# Designing a minibinder for leucine-responsive regulatory protein

The target is leucine-responsive regulatory protein from Hyphomicrobiales.

Target sequence: MSDKLDIDQIDRKILDVLQRDTNQSIADIGSKVGLSQTPCWKRIQRLERLGIIQKRVALLDASKLDLSVTAFVTISVGDHSEPALQRFRTEASRFPEVLDIHRMAGEHDYILRVVLPTVNAYDTFYRKLIDTVSVPLKKVTSHFAIESVKATTALPIIAAPERRLEAAE

Starting binder: DKSLLELMIEVAKKAKKKGIKIEQPSYKDNDVTFILEEDGTLSVESDEGASASVLLNKDNQLLKHTFSIPKGKIKKEDLKKLLN

This is the structural model for those sequences.
């Protein structure tokens, strides 16, 4: 294929509809983006083949499932060799409580987003993390969220209006 | 048996109720030092360099928990003495 995936504005509109709610017919999606059913279906199949649509999942409300604690955990490791970092990433990724792991620029090496039912569960998770990780840990700091103001999976894929280039002449 | 985190939270709650009156702001028993910082952070440090800290808000919710582990352990017995 090309160096760059070639998706157009109709593809982006289809993706924007699907990332918000997939519980609708292809005909309904098509009417929202200005397509009949067959061309809409063909575009969706192509977006799946390209891997732009990775999977379809239900989104859950953590607070209604008694997952009331969110912590952001920054980690500094004592060994920055690539094999040590790979072990850390593999080991930390096995924790179902850990929803995000990002390698950070700057002072900390990683930040984790962790979701749990209680502070006691955090304590259990925290101690298990320290015992499981085979890389030396220098510092682990957890910041607890007191309010979730916004949490979305919707990517900002609808382009802003194109800037009009005016001829100077 | 209470964990180190649970004991630290209890000690921090007790210190807040009495203002900043831990009877010794830097208490050392054997290998452990307590520090109550101006922002209300309670820190515990071992002679071996391990440290832990907690910060609670006015409603006693845990805001921040830090653990630094160069080597060594923090003894829970010294924290339990502060709860008596």
């Amino acid at each position: 294929m090309s160096d760059k995936l070639d998706i157009d504005q109709i593809d982006r509109k289809i993706l924007d509809v699907l990332q918000r709610d997939t519980n609708q017919s292809i005909a309904d999606i098509g009417s929202k983006v200005g397509l009949s059913q067959t061309p809409c279906w063909k575009r969706i199949q192509r977006l799946e083949r390209l891997g732009i649509i990775q999977k379809r999942v239900a989104l859950l409300d953590a607070s209604k499932l008694d997952l009331s604690v969110t912590a952001f955990v920054t980690i500094s490791v004592g060994d920055h060799s690539e094999p040590a970092l790979q072990r850390f990433r593999t080991e930390a990724s096995r924790f179902p409580e850990v929803l995000d792991i990002h390698r950070m620029a700057g002072e900390h090496d990683y930040i984790l987003r962790v979701v749990l039912p209680t502070v006691n569960a955090y304590d259990t998770f925290y101690r298990k993390l320290i015992d499981t990780v085979s890389v030396p840990l220098k510092k682990v700091t957890s910041h607890f969220a007191i309010e979730s103001v916004k949490a979305t999976t919707a990517l900002p894929i609808i382009a802003a209006p194109e800037r009009r280039l005016e001829a100077a002449e | 048996d209470k964990s180190l985190l649970e004991l630290m939270i209890e000690v921090a709650k007790k210190a807040k109720k009495k203002g900043i009156k831990i009877e010794q702001p830097s208490y050392k028993d054997n290998d452990v030092t307590f520090i109550l910082e101006e922002d209300g952070t309670l820190s515990v440090e071992s002679d071996e360099g391990a440290s832990a800290s907690v910060l609670l808000n006015k409603d006693n919710q845990l805001l921040k928990h830090t653990f630094s582990i160069p080597k060594g352990k923090i003894k829970k017995e010294d924290l339990k003495k502060l709860l008596n």

All structures and outcomes here are computed predictions about the interface, not measurements.

## The first helix and the pairing strand

Problem 1. Binder E6, in the first helix, lies near the like-charged target D123. True or false: E6H would boost predicted affinity.

Solution. False; predicted affinity stays about level, and the starting design remains the current lead. H6 touches and hydrogen-bonds to target N120 and D123, so relieving the repulsion seems insufficient by itself.

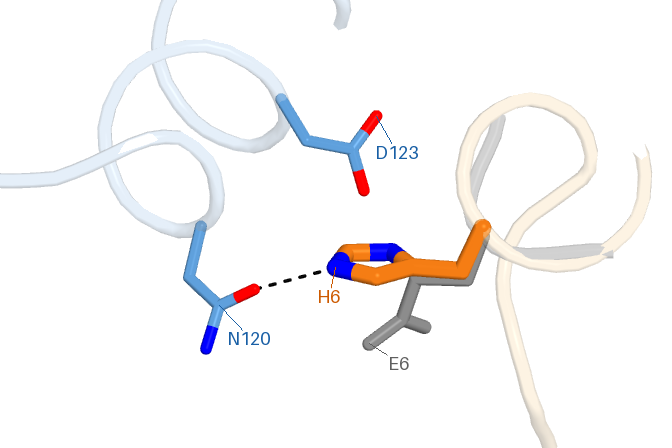
E6H beside target N120 and D123, with the old side chain gray, the new one orange and target residues blue. Each close-up shows one of several predicted models, with close polar atoms joined by dashes; some don't hold up in repeat predictions, and the text doesn't count them.

Problem 2. Binder L5, in the same helix, rests against target Y122 and D123. State whether L5F is favourable or unfavourable for binding.

Solution. Neither; it looks neutral in the prediction and is not kept. The larger ring retains both contacts and reaches target V119, to no evident benefit.

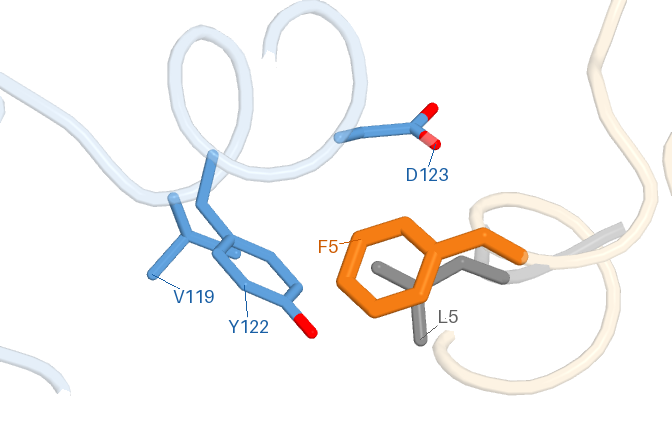
L5F with target V119, Y122 and D123.

Problem 3. Binder L5 touches target Y122 and D123, while binder K64, on the strand that pairs with the target, touches target T141 and H143. What does L5R+K64Q do to affinity?

Solution. It lowers predicted affinity sharply and is dropped. The binder can no longer be placed reliably. A charge in leucine's partly nonpolar spot may be costly, but neither mutation is tested alone.

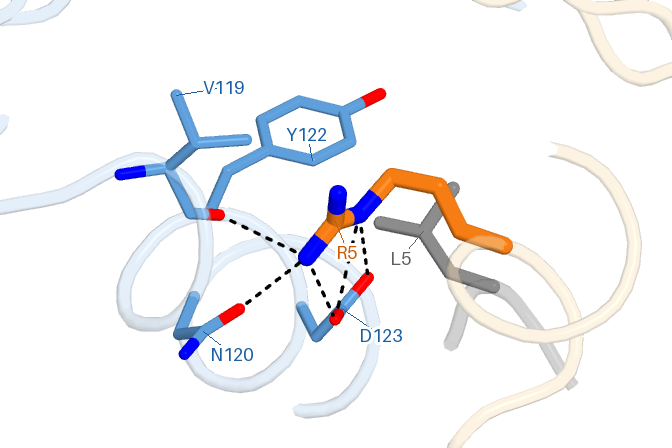
L5R with target V119, N120, Y122 and D123.

Problem 4. Binder L5 still meets target Y122 and D123, and binder K64 meets target T141 and H143. Does L5F+K64Y render the binder less effective?

Solution. Yes, far less effective in the prediction, so the current lead stands. F5 touches only target V119, while Y64 keeps lysine's partners. Binder T66 trades contact with target K139 for a hydrogen bond to the backbone of target V140. Since L5F alone is neutral, the bulky tyrosine, or its combination with F5, is probably responsible.

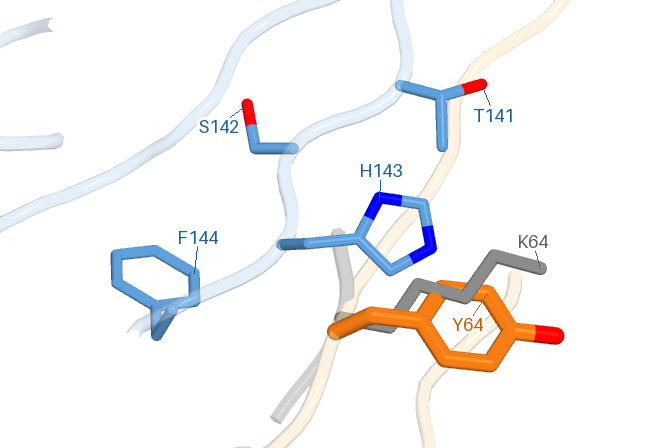
K64Y with target T141, S142, H143 and F144.

## The strand and nearby loops

Problem 5. Binder L62, in the loop before the pairing strand, leans on target F144. True or false: L62F would boost affinity.

Solution. False; predicted affinity falls steeply, and leucine stays. No dependable bound arrangement emerges, perhaps because the ring is too bulky here.

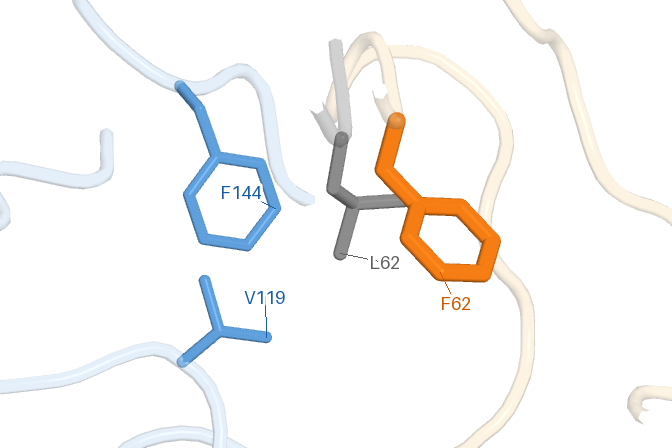
L62F laid onto the earlier design's pose, with target V119 and F144.

Problem 6. Binder K58, in a loop, has no lasting contact with the target. State whether K58E is favourable or unfavourable for binding.

Solution. Neither; it is predicted to be roughly neutral and is set aside. E58 also finds no steady partner, which likely explains why reversing the charge matters little.

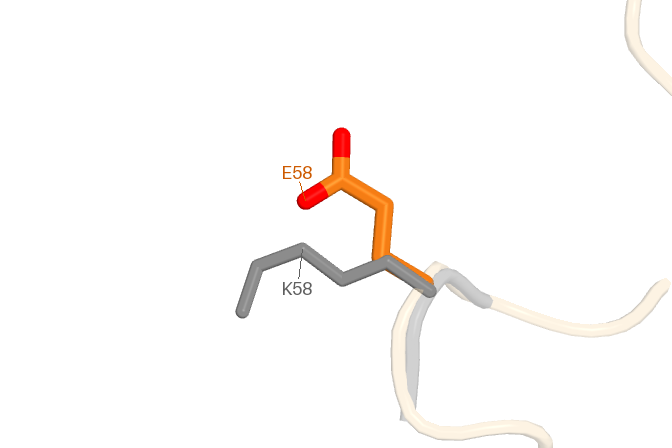
K58E, with no target residue near enough to draw.

Problem 7. On the strand, binder K64 touches target T141 and H143; binder T66 touches target K139 and hydrogen-bonds to T141. What does K64S+T66Q do to affinity?

Solution. It greatly lowers expected affinity and is discarded. The binder's placement becomes uncertain. Serine offers less packing surface, and glutamine lacks threonine's strand-favouring branch; either could contribute.

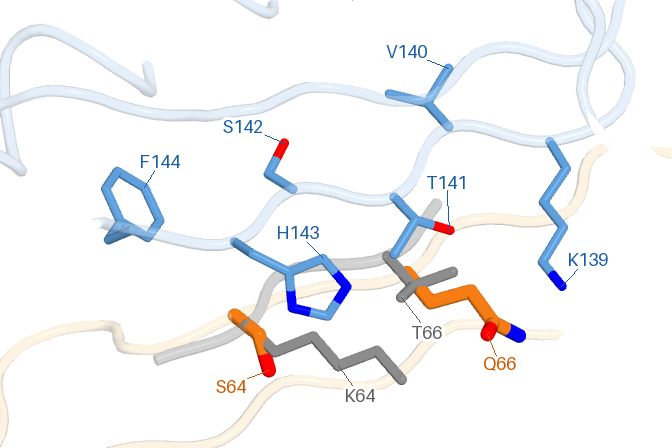
K64S+T66Q with target K139, V140, T141, S142, H143 and F144.

Problem 8. Binder I69, in the loop after the strand, contacts target I130 and forms a backbone hydrogen bond with target K138. Does I69N render the binder less effective?

Solution. No, it is predicted to be more effective and becomes the current lead. N69 keeps the backbone bond but loses I130, while binder P70 gains contact with target L137. The polar side chain may let the loop settle differently.

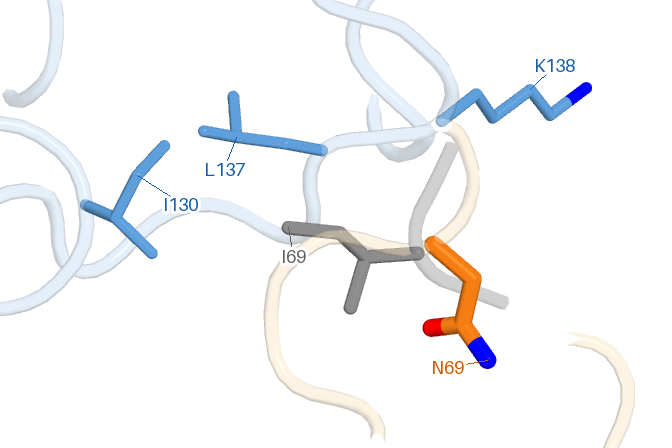
I69N with target I130, L137 and K138.

## Facing the target helix

Problem 9. Binder S3, just before the first helix, hydrogen-bonds to target D123. True or false: S3K would boost affinity.

Solution. False; computed affinity goes down, and serine stays. K3 lies against target D123 and R127 and hydrogen-bonds to target T124, while binder E6 no longer sits near D123. Repulsion between lysine and R127 may outweigh those gains.

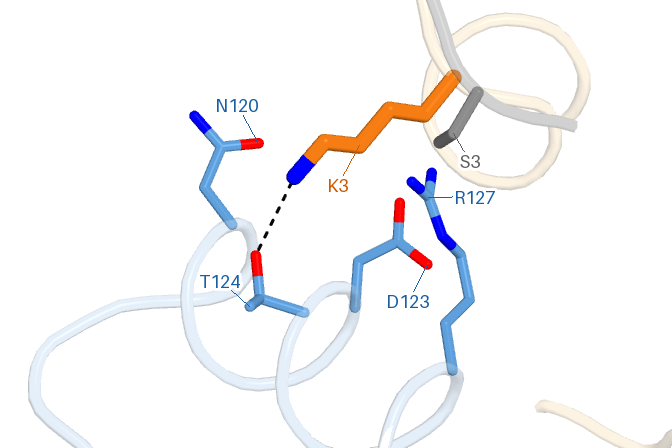
S3K with target N120, D123, T124 and R127.

Problem 10. Binder E6 sits near target D123; binder F67, on the strand, touches target Y126 and pairs backbones with target V140. State whether E6I+F67A is favourable or unfavourable for binding.

Solution. Favourable, by prediction, and both mutations join the current lead. I6 rests on D123 without repulsion, and A67 keeps only the backbone bond. Binder K71 now hydrogen-bonds to the backbone of target I130 and touches target L137, though binder T66 loses its bond to target T141. Less bulk at 67 may let the loop approach, but this round cannot separate the two mutations.

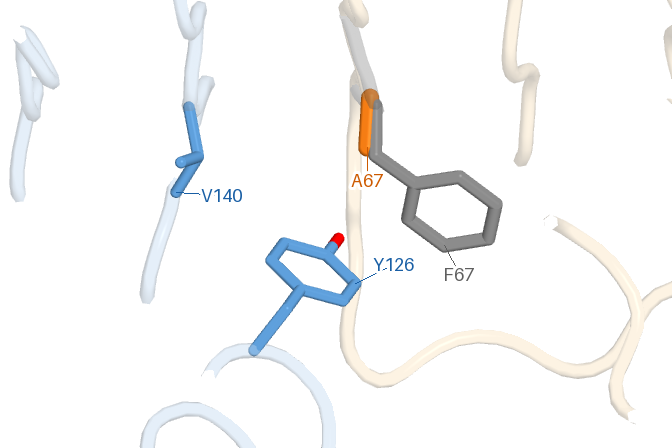
F67A with target Y126 and V140.

Problem 11. Binder S3 bonds to target D123 and touches target R127; binder A67 pairs backbones with target V140. What does S3D+A67F do to affinity?

Solution. It lowers modelled affinity substantially and is rejected. D3 forms a salt bridge with R127 but sits near the negative D123. F67 regains target Y126, and binder T66 its bond to target T141. Binder K71 now merely touches target I130, losing its hydrogen bond there and its contact with target L137. Repulsion, a shifted loop or both could be responsible.

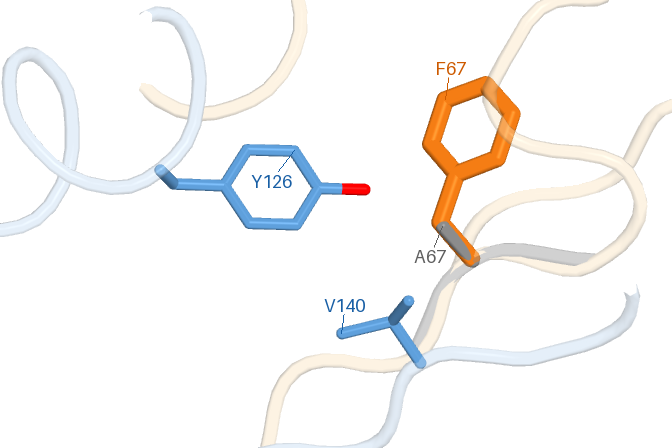
A67F with target Y126 and V140.

Problem 12. Binder L5 contacts target Y122 and D123, and binder A67 only the backbone of target V140. Does L5I+A67V render the binder less effective?

Solution. Yes, predicted binding weakens, so the current lead stands. I5 keeps D123 but swaps Y122 for target Y126, which V67 also touches while retaining its backbone bond. Binder K71 again loses its links to target I130 and L137. That fits a preference for small residues at 67, although L5I may contribute.

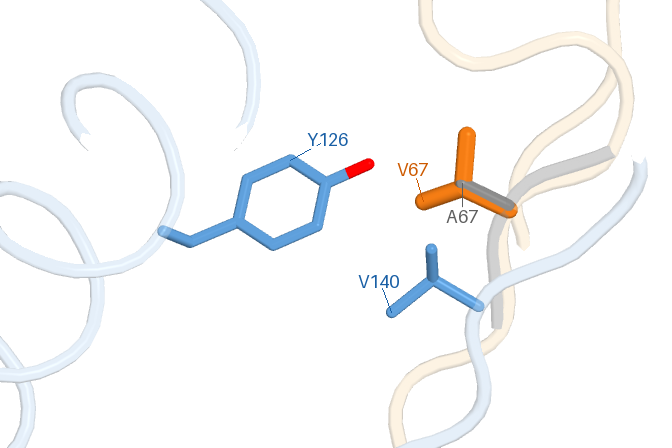
A67V with target Y126 and V140.

## Side chains along the helix and strand

Problem 13. Binder I6 touches target D123, and binder L63, on the strand, pairs backbones with target F144. True or false: I6L+L63E would boost affinity.

Solution. False; predicted affinity stays about level, and neither mutation is kept. Both contacts persist, probably because leucine resembles isoleucine and position 63 binds through its backbone.

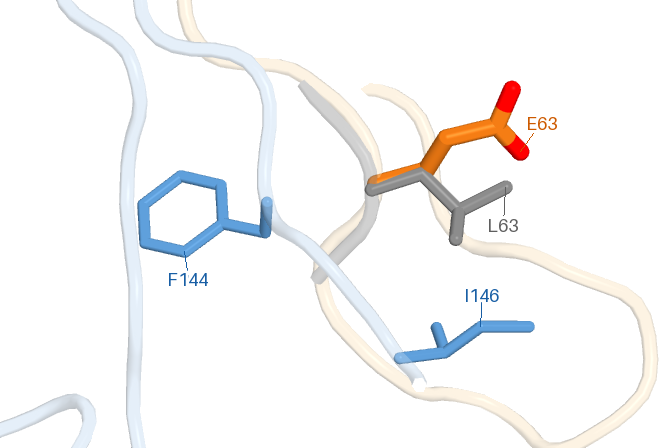
L63E with target F144 and I146.

Problem 14. In the current lead, binder L5 still rests on target Y122 and D123. State whether L5F is favourable or unfavourable in this setting.

Solution. Neither; modelled binding is much the same, and leucine stays. As in round 2, F5 adds target V119 without apparent reward.

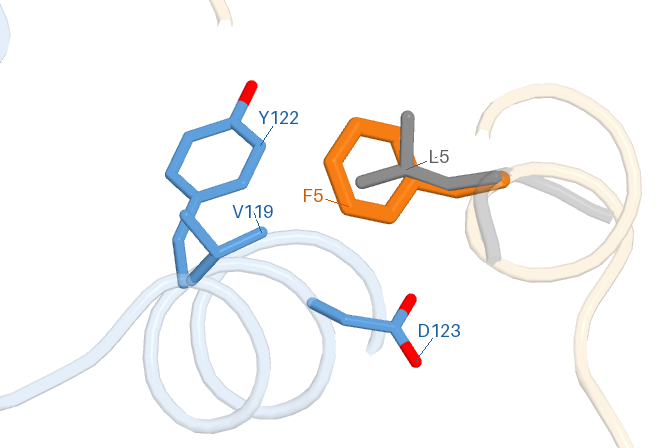
L5F with target V119, Y122 and D123.

Problem 15. Binder L63 pairs backbones with target F144, and binder K64 lies across target T141 and H143. What does L63Q+K64M do to affinity?

Solution. It leaves predicted affinity essentially unchanged and is not adopted. These contacts all survive, suggesting that methionine's long, flexible chain can stand in for lysine's without the charge.

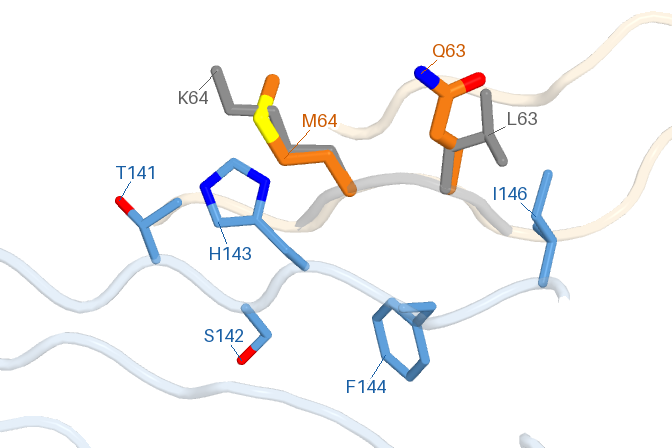
L63Q+K64M with target T141, S142, H143, F144 and I146.

## The whole interface

The best design carries E6I+F67A+I69N and is predicted to bind far better than the start, with a confidently modelled interface.

Final sequence: DKSLLILMIEVAKKAKKKGIKIEQPSYKDNDVTFILEEDGTLSVESDEGASASVLLNKDNQLLKHTASNPKGKIKKEDLKKLLN

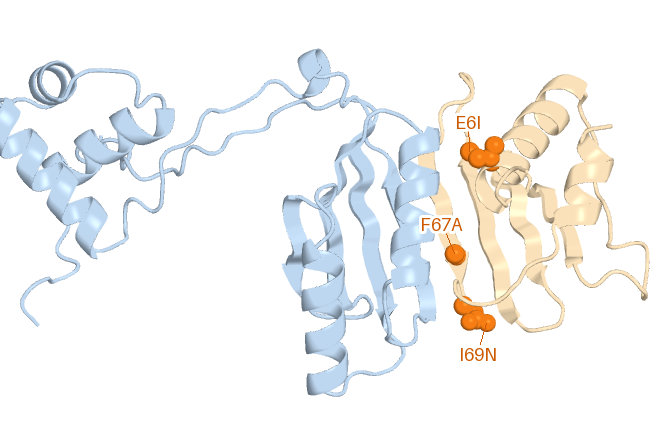
The final complex, with the target pale blue, the binder pale orange and side chains that differ from the start as orange spheres.

The predictions favour backbone pairing of binder positions 63, 65, 67 and 69 with target F144, S142, V140 and K138. Along this stretch they favour leucine at 62 against target F144 and a long, flexible side chain at 64, while 63 tolerates polar replacements. Binder H65, never varied, contacts target Y122 and Y126, and binder T66 touches target K139. Small alanine at 67 and polar asparagine at 69 accompany a loop in which binder P70 and K71 reach target I130 and L137, with K71 also bonding to the backbone of target V133.

Against the target helix, the predictions favour serine at binder position 3, leucine or phenylalanine at 5, and isoleucine or leucine at 6. They argue against lysine at 3 and phenylalanine at 62. On the less certain evidence of paired mutations, they also discourage aspartate at 3, arginine or isoleucine at 5, tyrosine, serine or glutamine at 64, glutamine at 66 and added bulk at 67.